A tryptophan in a loop, flanked by strand residues and a largely nonpolar helical patch, is the landmark of this site on pyridoxamine 5'-phosphate oxidase from Mycobacteriales. The binder facing it is a helical minibinder of 66 residues.

Target sequence: MPELTSAQADEFLRGLHVGVLAIERKSNPPLAVPIWYDVDDAGNVVIGMGVDSLKGKLLRRAGRATFTVQREEPPYEYVSVEGSVTFGDPDRSVTERMAKRYLGDESGTAFMAGWSADGAMLVTLATEKVRSFVFTE

Starting binder: MLSREDKIKILMFAMQEKSDFEEYVRAVLKKKGKNSLYELTDKELDELLKAQEENAGKFEELAKAV

A model of the two together, with the target as the first chain:
Amino acid sequence: MPELTSAQADEFLRGLHVGVLAIERKSNPPLAVPIWYDVDDAGNVVIGMGVDSLKGKLLRRAGRATFTVQREEPPYEYVSVEGSVTFGDPDRSVTERMAKRYLGDESGTAFMAGWSADGAMLVTLATEKVRSFVFTE
Amino acid sequence: MLSREDKIKILMFAMQEKSDFEEYVRAVLKKKGKNSLYELTDKELDELLKAQEENAGKFEELAKAV
Repeated sequence: MPELTSAQADEFLRGLHVGVLAIERKSNPPLAVPIWYDVDDAGNVVIGMGVDSLKGKLLRRAGRATFTVQREEPPYEYVSVEGSVTFGDPDRSVTERMAKRYLGDESGTAFMAGWSADGAMLVTLATEKVRSFVFTE
Repeated sequence: MLSREDKIKILMFAMQEKSDFEEYVRAVLKKKGKNSLYELTDKELDELLKAQEENAGKFEELAKAV
């Protein structure tokens, strides 16, 4: 079963994807939501979200999460990260980089014109355990 | 110039970043009988973009007014 090397998994994770953030719950199946993300210099997953969002509340309770990205076309592959989460204040430059990453420069700039830190937080998911798979034919 | 898809992406990113803006957008969609940003007209999308830019930090009040 072919797995990505650590370097290949990091490179794949830094590619442009919609990831799935999965957060355990006590009495229900995990919450699993598509989400836009970035990767910091240390290789950790960073995600902006509302402090009072359901996912934010669940992350604070659980203290850990799973995050998965995949290719939607051949060759099919995925990288899944499991780790602890930490919470920080929103950072304008990090937010702007993420916005431009998904929206492009013009639309990212337009988004940032209305952006404020109020009610937002930056979540960092440590890449403590990495699983990967590539389907080759 | 922002395409229709660019406008929708900006709004989606804003909804991820701020739960009060997400609540506001969902209230607007519900009032209009719609389930998705893709059902909105360009004018309606522009109104949401203007709200996002002008009302940062005020969406809790705006959502209640919808």

All structures and binding effects described here are computed, not measured in a laboratory. Each mutant is built on the parent sequence, meaning the best binder so far, and mutated positions always belong to the binder.

The first mutant changes L to D at position 2 and F to A at position 13. L2 rests against target E106 and S107, while F13, on the first helix, sits among target W36, M98, A99 and F111. Judged against the parent sequence, the pair confers greatly diminished predicted binding. No reliable pose emerges. Lost nonpolar contact is a plausible cause, though either mutation could be responsible.

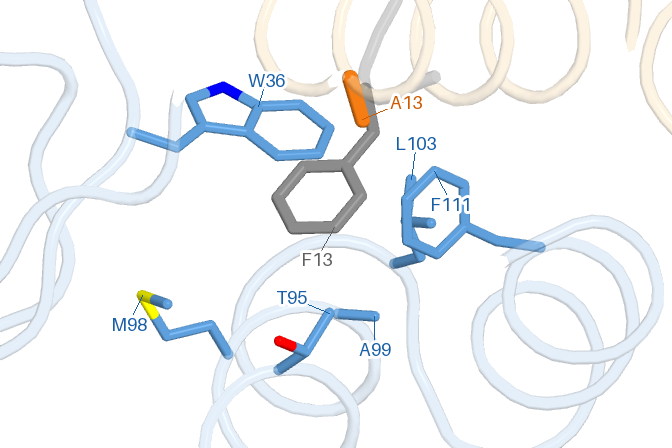
F to A at position 13 near target W36, M98 and F111, with the old side chain gray, the new one orange and target residues blue. Throughout, dashed lines are the polar contacts of just the one model drawn; the discussion ignores those that don't recur across predictions.

Next come A to L at position 14 and Q to V at position 16. A14 touches target F111; Q16 lies against target I35 and W36 and hydrogen bonds to the backbone of W36 and G48. Basically, these mutations push predicted binding far downward. The binder has no dependable placement. Leucine may crowd its neighbor, and valine's side chain cannot form hydrogen bonds.

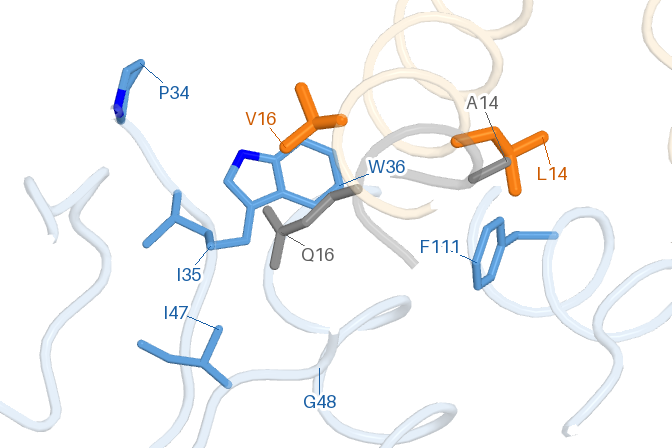
Q to V at position 16 and A to L at position 14, with target W36, G48 and F111.

Now take L to F at position 2, beside target E106 and S107, and E to M at position 17, where glutamate touches target G48 and shares a backbone hydrogen bond with target G50. If both are introduced, the computed verdict is improvement, and this becomes the parent sequence. F2 adds target A110 and M17 adds target F111, although binder K18 loses some contacts. Broader nonpolar packing probably helps.

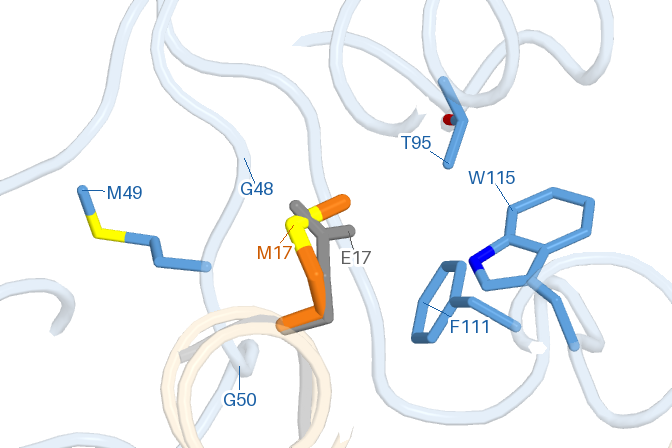
E to M at position 17, with target G48, G50 and F111.

Another mutant combines F to H at position 13, in the target's nonpolar patch, with Q to H at position 16, replacing the amide bonded to the target backbone. Should the binder carry both, its predicted affinity will fall sharply. The pose becomes uncertain. Histidine may be too polar for the first site or poorly shaped for the second.

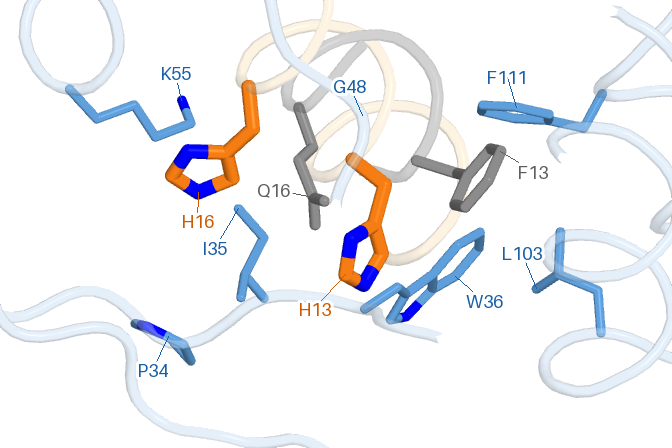
Q to H at position 16 and F to H at position 13, with target W36, G48 and F111.

Consider K to S at position 18 and E to Q at position 53. K18 hydrogen bonds to target S116 and the backbone of target D118, while E53 grazes target G114. When introduced into this binder, the pair improves modelled binding and is kept. S18 skims target G50, Q53 brushes target A110, A113 and G114, and binder M17 loses its backbone bond. These contacts do not explain the gain.

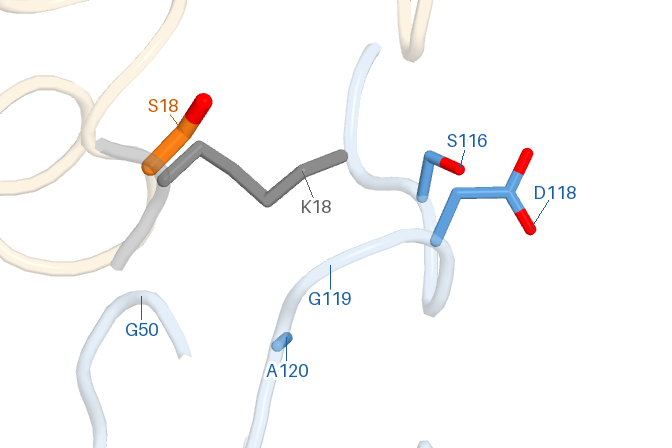
K to S at position 18, with target G50, S116 and D118.

The next mutations are K to I at position 9, which leans on target W36, and G to N at position 57, which has no lasting contact. Predicted affinity stays about the same, so the parent sequence stands. I9 adds target L103, N57 grazes target D118 and binder M12 meets target W36. Extra contacts alone need not mean progress.

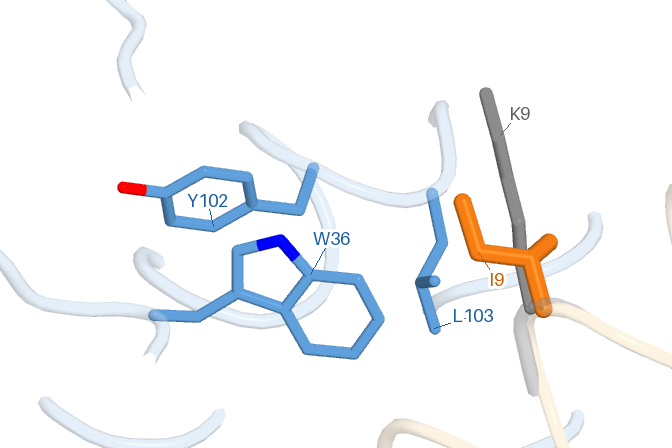
K to I at position 9, with target W36, Y102 and L103.

Now try F to L at position 2, against target E106, S107 and A110, with K to R at position 9, against target W36. Compared with the parent sequence, this confers essentially no predicted change and is set aside. L2 gives up target A110, R9 hydrogen bonds to the backbone of target Y102, and binder M1 bonds to target E106.

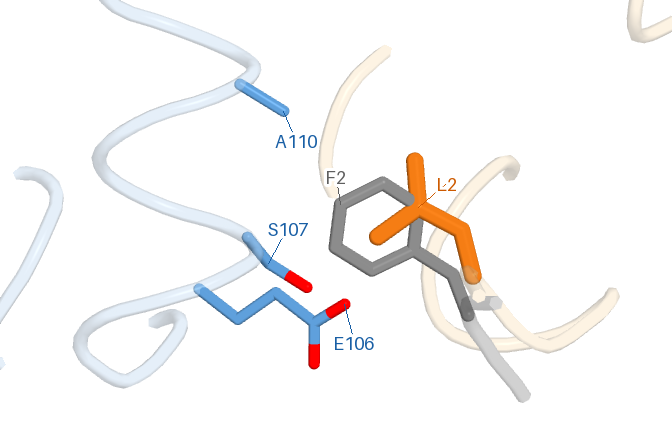
F to L at position 2, with target E106, S107 and A110.

What about K to R at position 9 alone, again replacing the lysine on target W36? It moves predicted binding practically nowhere and is not kept, despite the bond to target Y102. Together with the previous mutant, this suggests that position 2 accepts leucine and phenylalanine alike, and that M17 supplies the earlier gain.

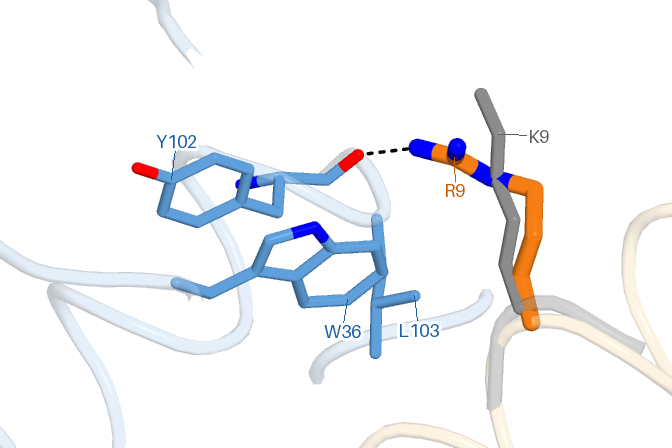
K to R at position 9, with target W36 and Y102.

On the third helix, Q to W at position 52 replaces a residue that hydrogen bonds to the backbone of target F111. With tryptophan in place, the predicted verdict is improvement, giving a new parent sequence. W52 retains that bond and lies against target F111, G114 and W115. Binder I10, M17 and Q53 also gain contacts. The indole probably suits this spot because it offers both a hydrogen bond donor and a broad nonpolar face.

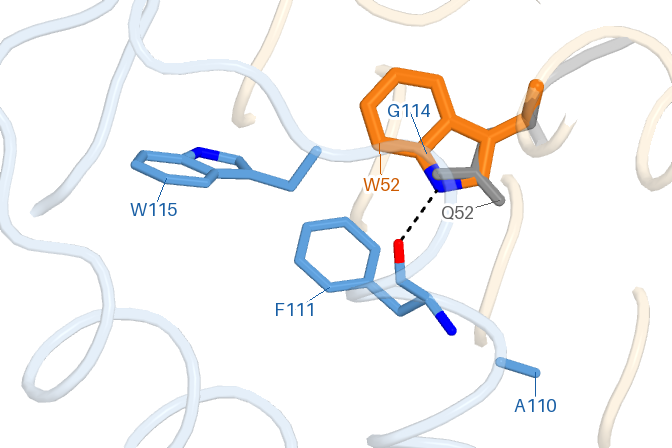
Q to W at position 52, with target F111, G114 and W115.

The following mutant pairs F to D at position 2, on target E106, S107 and A110, with A to M at position 14, on target F111. Should the binder carry these, its affinity is expected to fall steeply. D2 makes no stable contact; M14 still touches target F111, but binder I10 no longer does. Repulsion between aspartate and target E106, crowding by methionine, or both could be responsible.

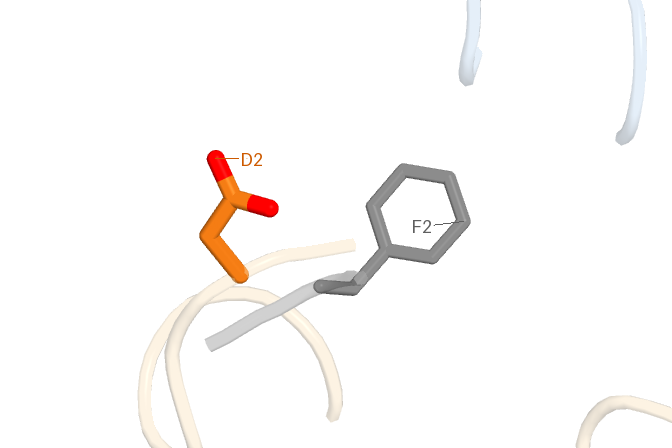
F to D at position 2, with the old binder overlaid on the new pose and no target residue near enough to draw.

K to R at position 9 returns, now with A to P at position 56. Here K9 only brushes target W36 and L103, and A56 rests on target G114. Introduced together, they improve predicted binding, and both enter the parent sequence. R9 lies against target W36 and bonds to the backbone of target Y102, while P56 keeps alanine's contact. Since arginine alone is neutral in an earlier parent, proline may contribute by stiffening its loop, but it is not tested separately.

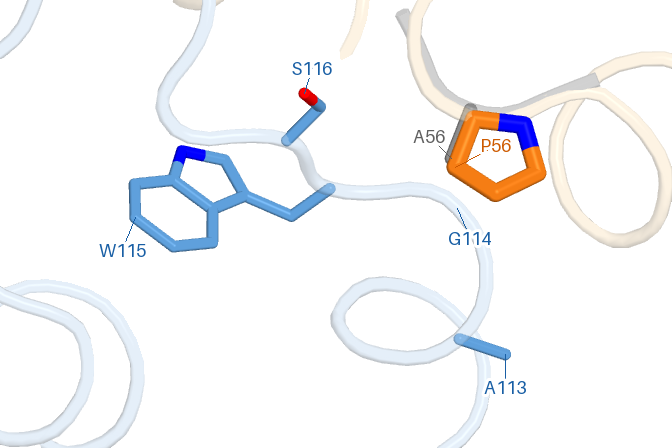
A to P at position 56, with target A113, G114 and W115.

Next are M to Y at position 17, nestled among target G48, F111 and W115, and P to L at position 56, on target G114. Predicted affinity for this mutant goes down. Y17 additionally reaches target T95 and L56 keeps proline's contact, but binder R9 and I10 slip off target W36 and L103, respectively. The ring may displace the first helix, or the loop may loosen without proline.

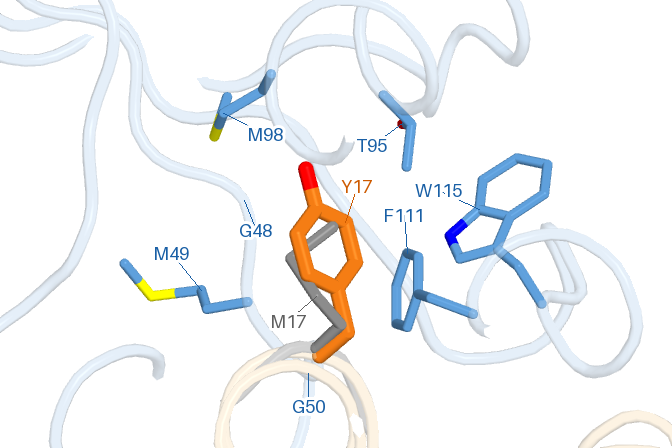
M to Y at position 17, with target T95, F111 and W115.

Q to M at position 16 changes only the residue that touches target I35 and bonds to the backbone of target W36 and G48. Judged against the parent sequence, it confers diminished modelled binding. Methionine makes only glancing contacts, and binder R9, I10 and M17 lose some packing. As the side chains are similar in size, the missing amide is the likely reason.

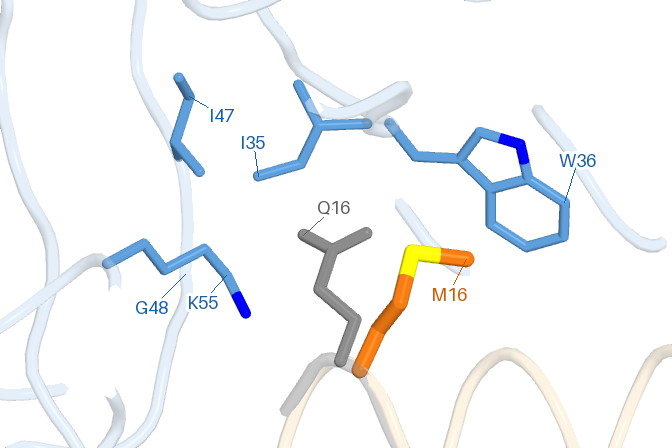
Q to M at position 16, with target I35, W36 and G48.

Q to D at position 16 replaces the same amide, alongside P to F at position 56, on target G114. In short, this pushes predicted binding downward. D16 trades glutamine's bonds for one from its own backbone to target K55, and F56 merely skims the target. Aspartate is shorter and lacks a side-chain donor, which may matter, as may losing proline.

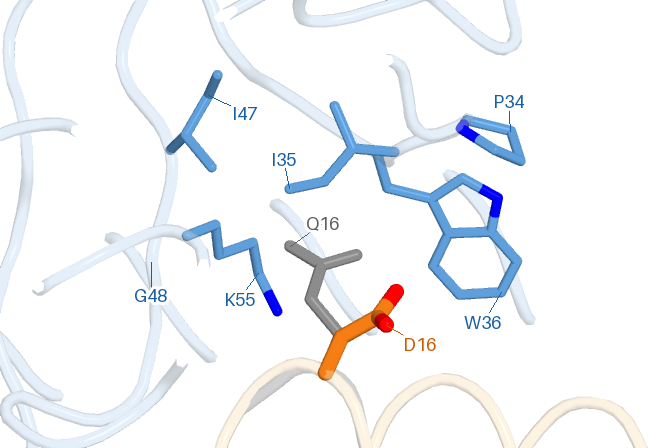
Q to D at position 16, with target W36, G48 and K55.

M to N at position 1 alters a residue with no persistent target contact. If it is introduced, the computed verdict is little change, and the parent sequence stays. Asparagine also finds no steady partner, which probably explains the result.

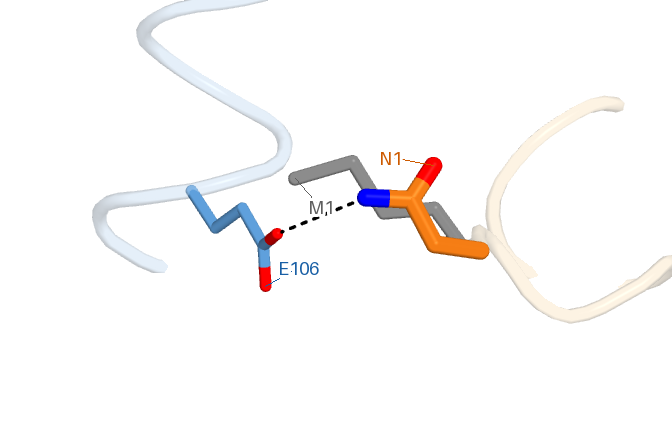
M to N at position 1, with target E106.

Then come D to E at position 6, which grazes target S107, and S to A at position 19, which touches target S53. Should the binder carry both, its predicted affinity will hold roughly steady, so neither is kept. E6 behaves like aspartate and A19 adds target D52; both positions seem to tolerate conservative changes.

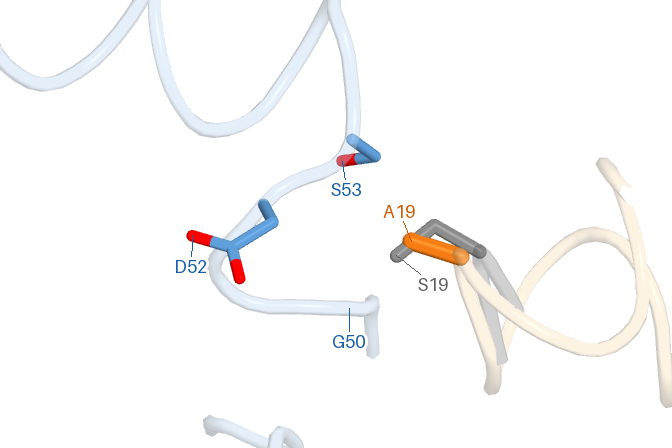
S to A at position 19, with target D52 and S53.

The best design is the mutant that adds R9 and P56 to the inherited F2, M17, S18, W52 and Q53. It is predicted to bind far better than the start, with a confidently modelled interface.

Final binder: MFSREDKIRILMFAMQMSSDFEEYVRAVLKKKGKNSLYELTDKELDELLKAWQENPGKFEELAKAV

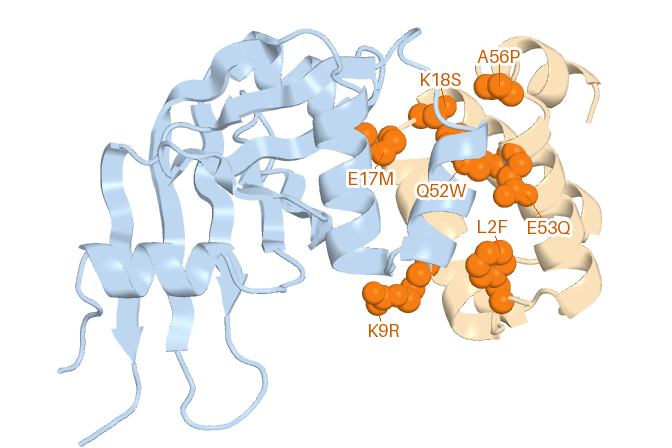
The final complex, with the target pale blue, the binder pale orange and side chains that differ from the start as orange spheres.

For this target, the predictions favor nonpolar packing around its W36, F111 and W115, supported by hydrogen bonds to its backbone. On the binder's first helix, that means isoleucine at 10, phenylalanine at 13, a small residue at 14, glutamine's amide at 16 and flexible, nonpolar methionine at 17. Tryptophan at 52 is the clearest single gain. Position 2 takes leucine or phenylalanine, and arginine at 9 is favored together with proline at 56.

The predictions argue against replacing binder Q16, since every mutant lacking it fares worse. Less certainly, because these mutations come in pairs, they disfavor aspartate at 2, alanine or histidine at 13, tyrosine at 17, and bulky side chains at 14 or 56.